Nanobody variants against an alphaproteobacterial damage-inducible mutagenesis protein

The surface covered by this nanobody, on a damage-inducible mutagenesis protein from Alphaproteobacteria, consisted of a short helical stretch and neighbouring loops. It offered two tryptophans, some small polar side chains and exposed backbone. Every structure and every effect on binding described here came from a computational model, and none was measured.

Target sequence: MHIEQLRSQIRHLEANFLNSENIAVPVGVPALDNCLSNRGLGLGRVHEVVGGIYSGVGDVTPSGFVIALLVRIITQTSTNKRILWCSSKKKRLFARLSSTGLHWFGLDPHRIIQVNVISEIDQLWVMEEGLKCPDLMAVVIELGESNSNFYTRSSVAWRRFQLAAEVGGVTGFVLRSNIRNPGALDSLPESRWRVTALPSNSWYPKWKLELLRSRNGKKSSSIVIWDPTIRSFKCDS

Starting nanobody: QLQLVESGGGLVQAGGSMRLSCAASRNIDNYIMGWHRQAPGKQRELVAKIYGTIPEYADSVKGRFTISRDNTKNTVYLQMNSLKVEDTAVYYCAALDTSTYKEYWGQGTQVTVSS

This is the structural model for those sequences.
Amino acid sequence: MHIEQLRSQIRHLEANFLNSENIAVPVGVPALDNCLSNRGLGLGRVHEVVGGIYSGVGDVTPSGFVIALLVRIITQTSTNKRILWCSSKKKRLFARLSSTGLHWFGLDPHRIIQVNVISEIDQLWVMEEGLKCPDLMAVVIELGESNSNFYTRSSVAWRRFQLAAEVGGVTGFVLRSNIRNPGALDSLPESRWRVTALPSNSWYPKWKLELLRSRNGKKSSSIVIWDPTIRSFKCDS
Amino acid sequence: QLQLVESGGGLVQAGGSMRLSCAASRNIDNYIMGWHRQAPGKQRELVAKIYGTIPEYADSVKGRFTISRDNTKNTVYLQMNSLKVEDTAVYYCAALDTSTYKEYWGQGTQVTVSS
């Protein structure tokens, strides 16, 4: 057997292993899934979620959407791994998660390991270290407005995130608030989403989901209802 | 189980105000509380809901209606201002258990807005 043939076979097996059918999970909204590189949300990758423009605190919508995605991942992969959620002590970014809030979105609160930090540098450090921990299914961090610490949000930080995620096989989510122009963000997520709350005629949240960026992909949007009783999105009919 | 009793309905002239109350038979901290309405010949629609202290409103009532809760009385309110004839309906207090997704409903109270 030629060493070149063996090396090629090893590279092929490694690529197939890394690109197995379970490296992406359908969001469950065809218009959005069709625009994602692997027809679903990439696992072991880092994604960015921005909320609408708000002047206050207490917007639960970006956190709610990430929880819905986590419930989708759990449902599709049957994992029992836990989630590291790093919250900002700056209360003006996002509403704090509660056990009742998690239940409402369909996530068992015992899955969440919650930590709180003050600085954005600590948020970045938690993401990178958490992504290397294969006992986690996901890491979530909260970053503020884009222009407060531009260096730590640069392409260098995001490349470190993607490398760490590949090492640990862990999926990352970066939450941002008050981003007026998400297209101007100097970040390199696998996908970037904007989620906007809409009035709902039911108990369950209604969102406008916008896929703003995908790797080599398209942009798309859809209006959906998150139904935690079936752990899925319903398209507004 | 959870019992909900509405009060405060009645007749009011257009442009007027009215406050509905909903008394719950036990603690409501783990429930989403809401008000629905059903006008004659129409389907029941969610008017307002409140989770903790965070309210949400239907577009048709936003800016005119306010939902609130008093945890010490296990009571939820709907303050209705600038009432229109099209607000005429039976108003129902409702609750959703956030752990089980079970719904609980009151008997309803009639609100009639005259021109």
């Amino acid at each position: 057997m030629h060493i070149e043939q063996l090396r090629s076979q090893i590279r092929h097996l490694e690529a197939n292993f890394l690109n197995s059918e379970n490296i992406a999970v359908p969001v469950g909204v065809p218009a959005l899934d069709n625009c994602l590189s692997n027809r679903g949300l990439g696992l072991g990758r880092v994604h960015e979620v921005v909320g609408g423009i708000y002047s206050g605190v207490g917007d639960v919508t970006p956190s709610g959407f990430v929880i819905a995605l986590l419930v989708r991942i759990i449902t599709q992969t049957s994992t029992n791994k836990r989630i590291l959620w790093c919250s900002s002590k700056k209360k003006r970014l996002f509403a704090r998660l509660s056990s009742t809030g998690l239940h409402w979105f369909g996530l068992d609160p015992h899955r969440i390991i919650q930590v709180n930090v003050i600085s954005e540098i600590d948020q970045l450090w938690v993401m990178e270290e958490g992504l290397k921990c294969p006992d986690l299914m996901a890491v979530v961090i909260e970053l503020g407005e884009s222009n407060s610490n531009f260096y730590t949000r640069s392409s260098v930080a995001w490349r470190r995130f993607q490398l760490a995620a590949e090492v640990g096989g862990v999926t990352g989510f970066v939450l941002r608030s008050n981003i007026r122009n998400p297209g101007a963000l100097d970040s390199l997520p696998e996908s970037r989403w904007r989620v906007t709350a809409l009035p709902s005629n039911s108990w369950y949240p209604k969102w406008k989901l916008e896929l703003l960026r995908s790797r080599n992909g398209k942009k798309s949007s859809s209006i959906v209802i998150w139904d935690p009783t079936i752990r899925s999105f319903k398209c507004d009919s | 189980q959870l019992q909900l009793v509405e009060s405060g309905g009645g007749l009011v002239q257009a442009g007027g105000s009215m406050r509905l109350s909903c008394a719950a038979s036990r603690n409501i901290d783990n429930y989403i509380m809401g008000w629905h309405r059903q006008a004659p010949g129409k389907q029941r629609e969610l008017v307002a809901k409140i989770y903790g202290t965070i309210p949400e409103y239907a577009d048709s009532v936003k800016g005119r209606f306010t939902i609130s809760r008093d945890n010490t009385k296990n009571t939820v309110y709907l303050q209705m201002n600038s009432l229109k004839v099209e607000d005429t309906a039976v108003y129902y207090c409702a609750a959703l258990d956030t752990s089980t997704y079970k719904e609980y409903w009151g008997q309803g109270t009639q609100v009639t807005v005259s021109s």

Residues are numbered sequentially along each chain, without an antibody numbering scheme. Target residues are always labelled as such, and all others belong to the nanobody.

At the start, I32 touched both target W104 in the helix and target W203 in a loop. H36, A94, L96 and E103 also surrounded target W203, while Y51, T98 and Y101 lay against target W104. Each design was made from and compared with the reference, meaning the best design so far, initially the starting nanobody.

1. I32W in CDR1 with T98I in CDR3 decreased predicted affinity. I32 had contacted both target tryptophans, and T98 had rested on target T100 and W104. The model could not place the variant reliably, so its new contacts were unknown. An indole may have crowded the tryptophans, or isoleucine may have suited the helix less well than threonine.

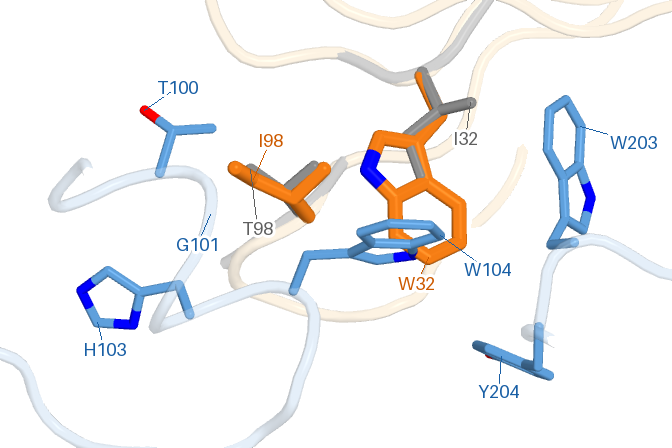
T98I and I32W overlaid on the reference pose near target T100, W104 and W203, with old side chains gray, new ones orange and target residues blue. In every panel, a dashed line is a polar contact in that particular model; only those that persist from model to model count as bonds in the text.

2. With I54Q in CDR2 and T98V, the nanobody was predicted to bind far more weakly. I54 had only grazed target G58 and V60, and the variant had no dependable binding geometry. Valine keeps threonine's shape but exchanges its hydroxyl for a methyl, so polarity beside the target helix may have mattered, although I54Q could equally have been responsible.

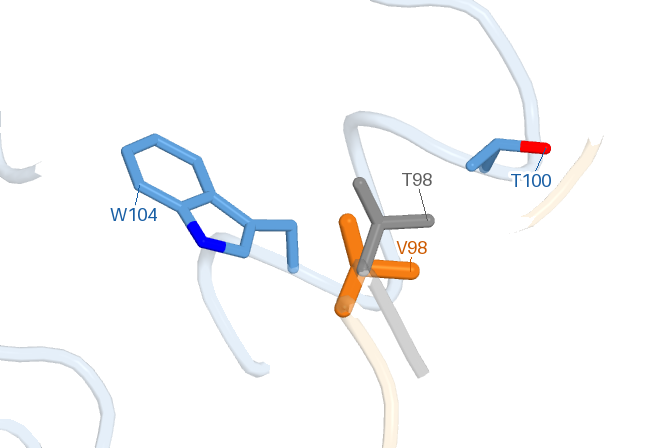
T98V beside target T100 and W104.

3. The pair I32M and S99K, the latter in CDR3, was predicted to be beneficial. M32 kept contact with both target tryptophans, and K99 lay against target H103, which serine had scarcely reached. Flexible, unbranched methionine may have settled better between the rings, and lysine's long chain probably covered more of the histidine. Their contributions were not separated, and both were carried forward in the new reference.

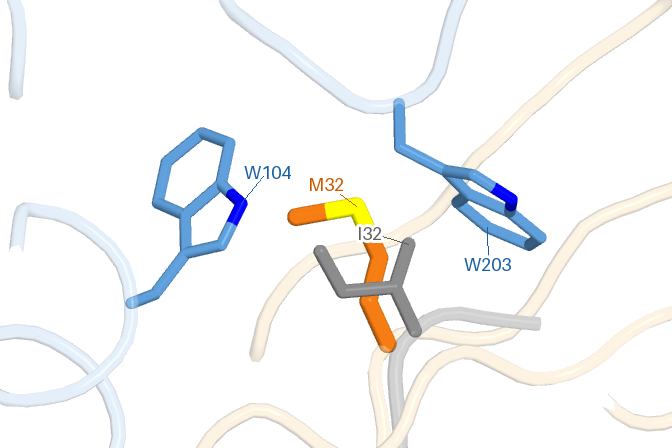
I32M beside target W104 and W203.

4. D29T in CDR1 and A95K in CDR3 made the nanobody much less likely to bind, by the model. D29 had made only marginal contact with target T100, as had A95 with target W203. No reliable complex emerged, and those slight contacts did not explain the loss. One possibility is that lysine did not fit at the base of CDR3.

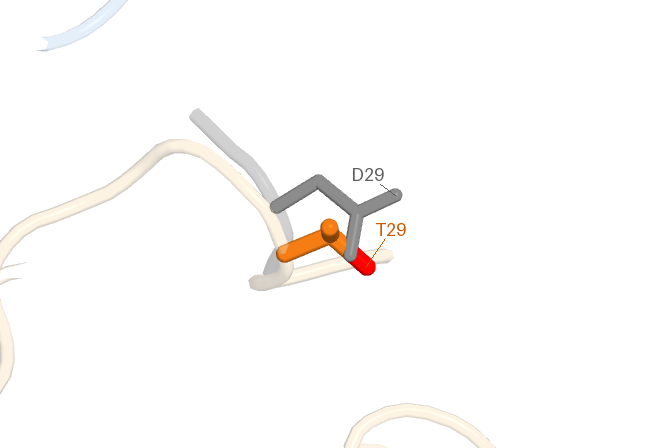
D29T overlaid on the reference pose, with no target residue close enough to be drawn.

5. Predicted affinity decreased sharply with L96W and T98W, both in CDR3. L96 had leaned on target W203, and T98 on target T100 and W104. The model found no convincing arrangement for the variant. Two added indoles were plausibly too bulky for a surface that already carried large rings.

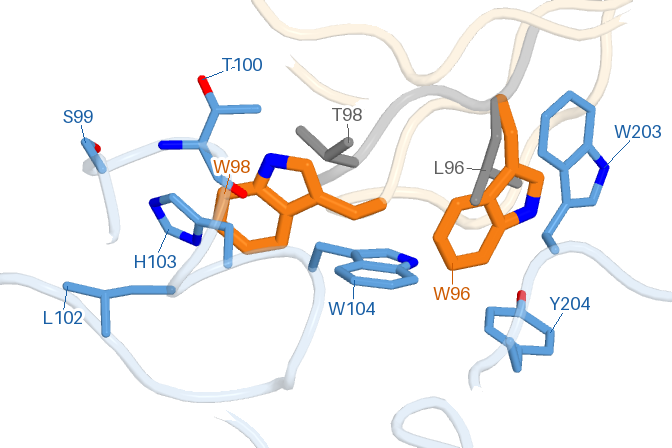
T98W and L96W overlaid on the reference pose near target T100, H103, W104 and W203.

6. The CDR3 replacements L96V and E103D were predicted to be strongly deleterious. Both original side chains had touched target W203, and E103 had also hydrogen-bonded to it. Each replacement kept the chemical class but was one carbon shorter. They may have fallen short of the tryptophan, though the variant's placement was too uncertain to show this.

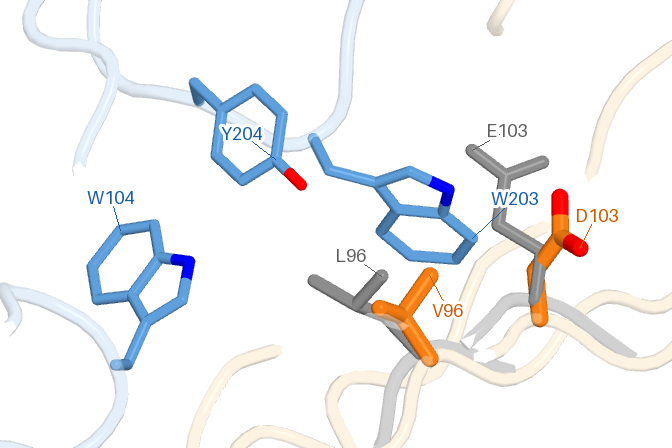
L96V and E103D overlaid on the reference pose near target W104, W203 and Y204.

7. P55M in CDR2 with T98A was predicted to be neutral. Position 55 made no persistent target contact before or after. A98 still touched target W104 but lost target T100. Elsewhere, I54 gained contact with target V60, E56 lost its hydrogen bond to the backbone of target S200, and E103 no longer rested against target W203. The threonine hydroxyl thus seemed dispensable here, and the reference stayed unchanged.

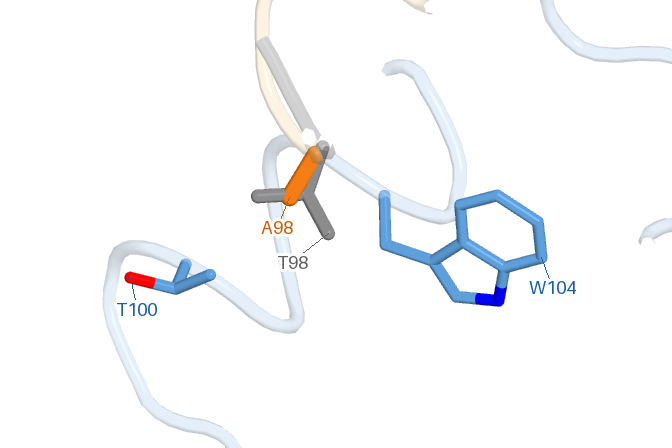
T98A beside target T100 and W104.

8. The design carrying L96I and E103M was predicted to bind much more weakly. Both positions had bordered target W203, and no trustworthy new contacts could be assigned. Methionine is a poor substitute for glutamate as a hydrogen-bond acceptor, and isoleucine branches closer to the backbone than leucine. Either difference could have disturbed the fit around the indole.

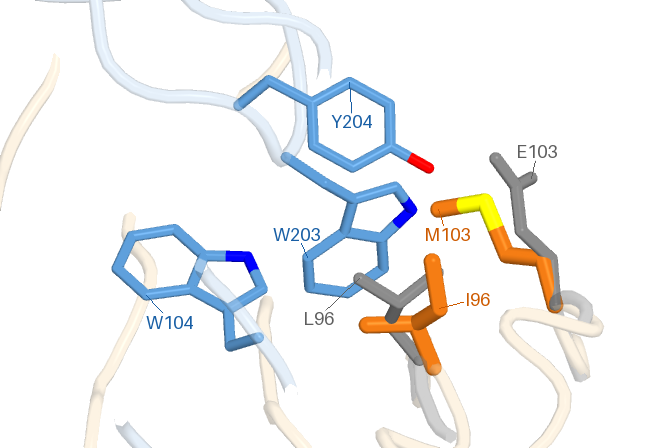
L96I and E103M overlaid on the reference pose near target W104, W203 and Y204.

9. I54F with L96Q left predicted affinity about the same. In the reference, I54 had touched target G58, whereas F54 reached target V60 and target A95. Q96 kept leucine's contact with target W203 and added hydrogen bonds to target W104 and Y204. Among other shifts, Y51 gave up target G101 for target F105, and the D29 backbone replaced N30 in hydrogen bonding to target T100. Gains and losses may have cancelled, and neither replacement was kept.

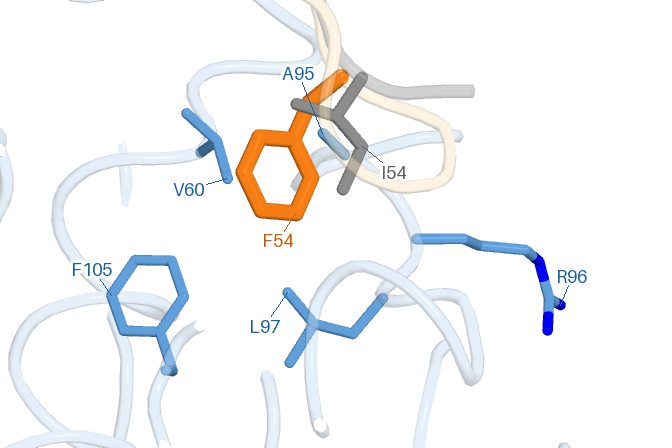
I54F near target V60, A95 and F105, with the reference nanobody overlaid on the new pose.

10. By the model, M33R in CDR1 with T98D made binding less likely. Position 33 only brushed target W203 with either side chain. D98 merely skimmed target T100, H103 and W104, where threonine had sat closely against the helix. L96 gained contact with target W104, but N30 lost its hydrogen bond to target T100 and Y51 lost its contacts with target G101. A carboxylate may have been costly to bury there, although arginine could also have disturbed CDR1.

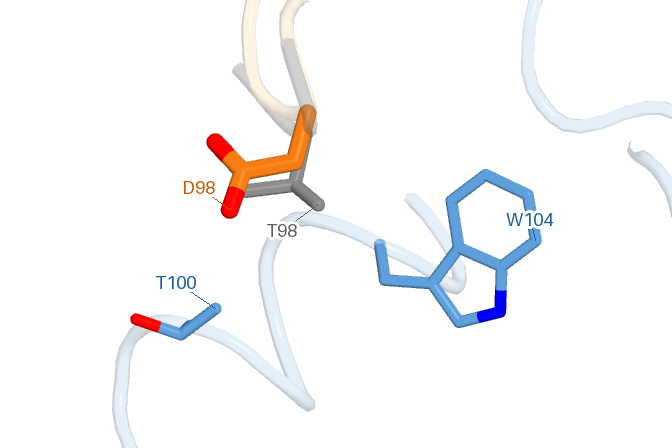
T98D beside target T100 and W104.

11. Combining E56T in CDR2 with T98G was predicted to be deleterious. T56 lost glutamate's hydrogen bond to the backbone of target S200, and G98 made only faint contact with target H103 and W104. Y51 also lost its hydrogen bond to target G101, while L96 gained contact with target W104. Shortening both residues probably removed useful contact, and glycine may have loosened CDR3.

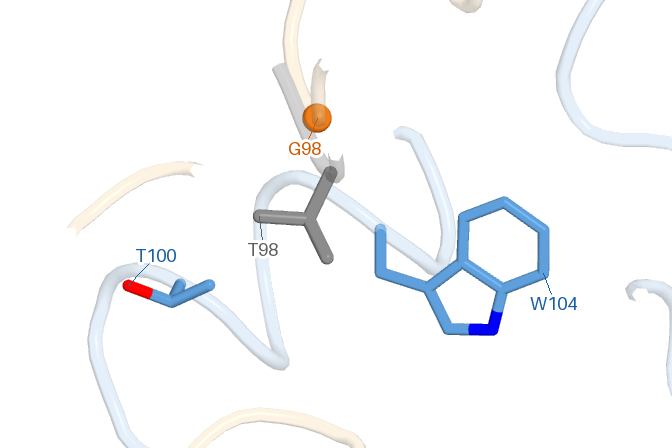
T98G beside target T100 and W104.

12. A large decrease in predicted affinity followed M32I and K99Q. M32 had spanned the target tryptophans and K99 had covered target H103, but the variant could not be positioned with confidence. This supported the value of the pair from design 3. Because the starting nanobody had formed a modelled interface with I32, glutamine at 99 may have contributed to the loss.

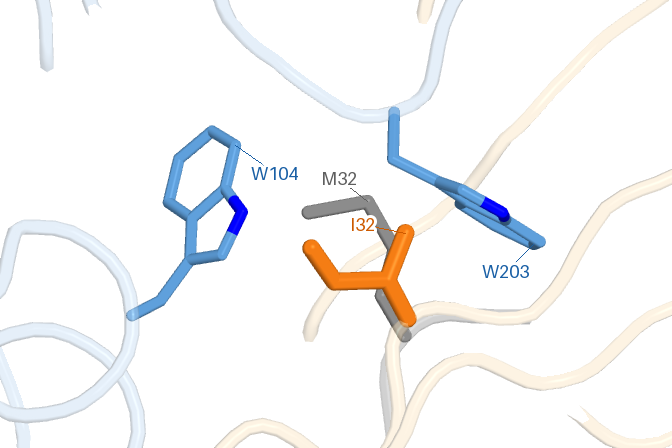
M32I overlaid on the reference pose near target W104 and W203.

13. With P55M and E56T together, the nanobody was predicted to bind more weakly. Position 55 still had no lasting target contact, and T56 again lacked the hydrogen bond to target S200. Since P55M had been tolerated in design 7, E56T was the likelier cause. That neutral design had also lost the bond, however, so the bond alone did not explain the result.

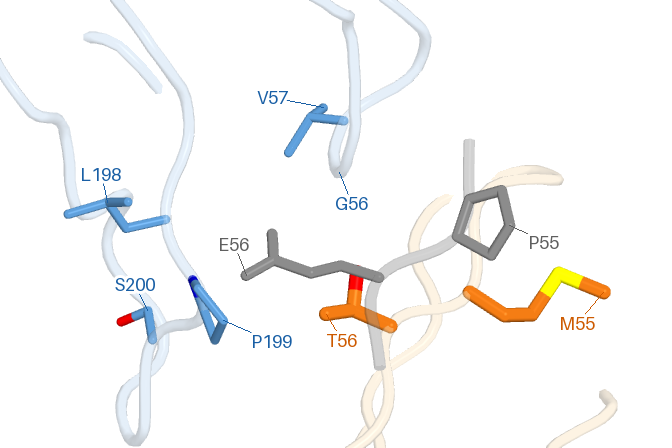
E56T and P55M near target L198, P199 and S200.

14. M32Y and L96W left the design far less likely to bind, according to the model. Both original residues had touched target W203, with M32 also reaching target W104, and the variant had no credible bound arrangement. As in designs 1 and 5, added aromatic bulk may have crowded the target tryptophans.

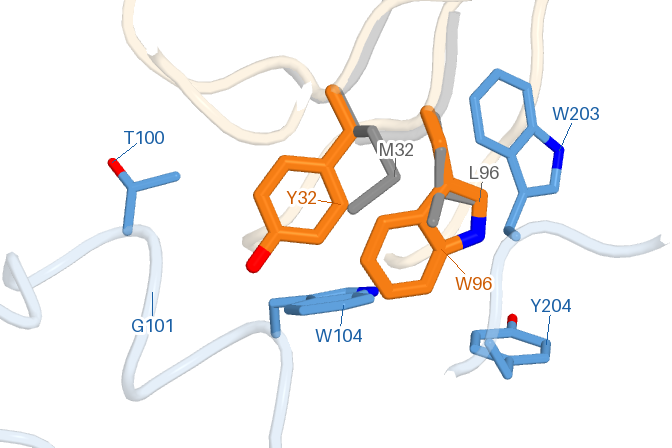
M32Y and L96W overlaid on the reference pose near target W104, W203 and Y204.

15. D29H with Y51L in CDR2 greatly increased predicted affinity, and this design became the reference. H29, like aspartate, only grazed target T100. Y51 had contacted target T100, G101 and W104 and hydrogen-bonded to the backbone of target G101, whereas L51 kept only target W104. The contacts therefore did not explain the gain. Leucine may have fitted the helix with less strain, or removing the charge at 29 may have helped.

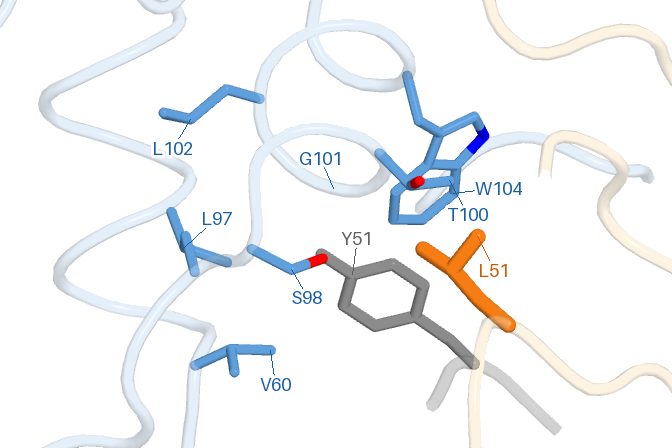
Y51L near target T100, G101 and W104.

The best design overall was design 15, which carried D29H, I32M, Y51L and S99K. It had a confidently modelled interface and was predicted to bind far more tightly than the start.

Final nanobody: QLQLVESGGGLVQAGGSMRLSCAASRNIHNYMMGWHRQAPGKQRELVAKILGTIPEYADSVKGRFTISRDNTKNTVYLQMNSLKVEDTAVYYCAALDTKTYKEYWGQGTQVTVSS

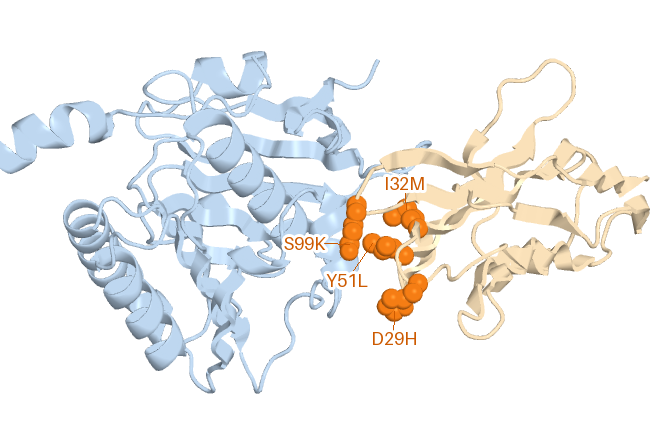
The whole final complex, with the target pale blue, the nanobody pale orange and side chains that differ from the start shown as orange spheres.

The predictions favored a binder that enclosed the two target tryptophans, largely with aliphatic side chains of moderate size. M32 touched both, L51 and T98 met target W104, and H36, A94 and L96 lined target W203. Longer polar residues supplied hydrogen bonds: E103 to target W203, K49 to the backbone of target S202 and W203, and Y101 to the backbone at the end of the target helix. Around these, N30 bonded to target T100 and K99 lay on target H103.

The favored pairs were M32 with K99, and H29 with L51. Position 98 suited a small, uncharged side chain, threonine or alanine, and position 96 accepted leucine or, alongside F54, glutamine. The predictions disfavored designs with aromatics at 32, 96 or 98, with beta-branched residues at 96 plus loss of E103, or with K95 or T56. Designs with valine, isoleucine, aspartate or glycine at 98 also fared worse. All replacements were made in pairs, so each single-position preference remains an inference.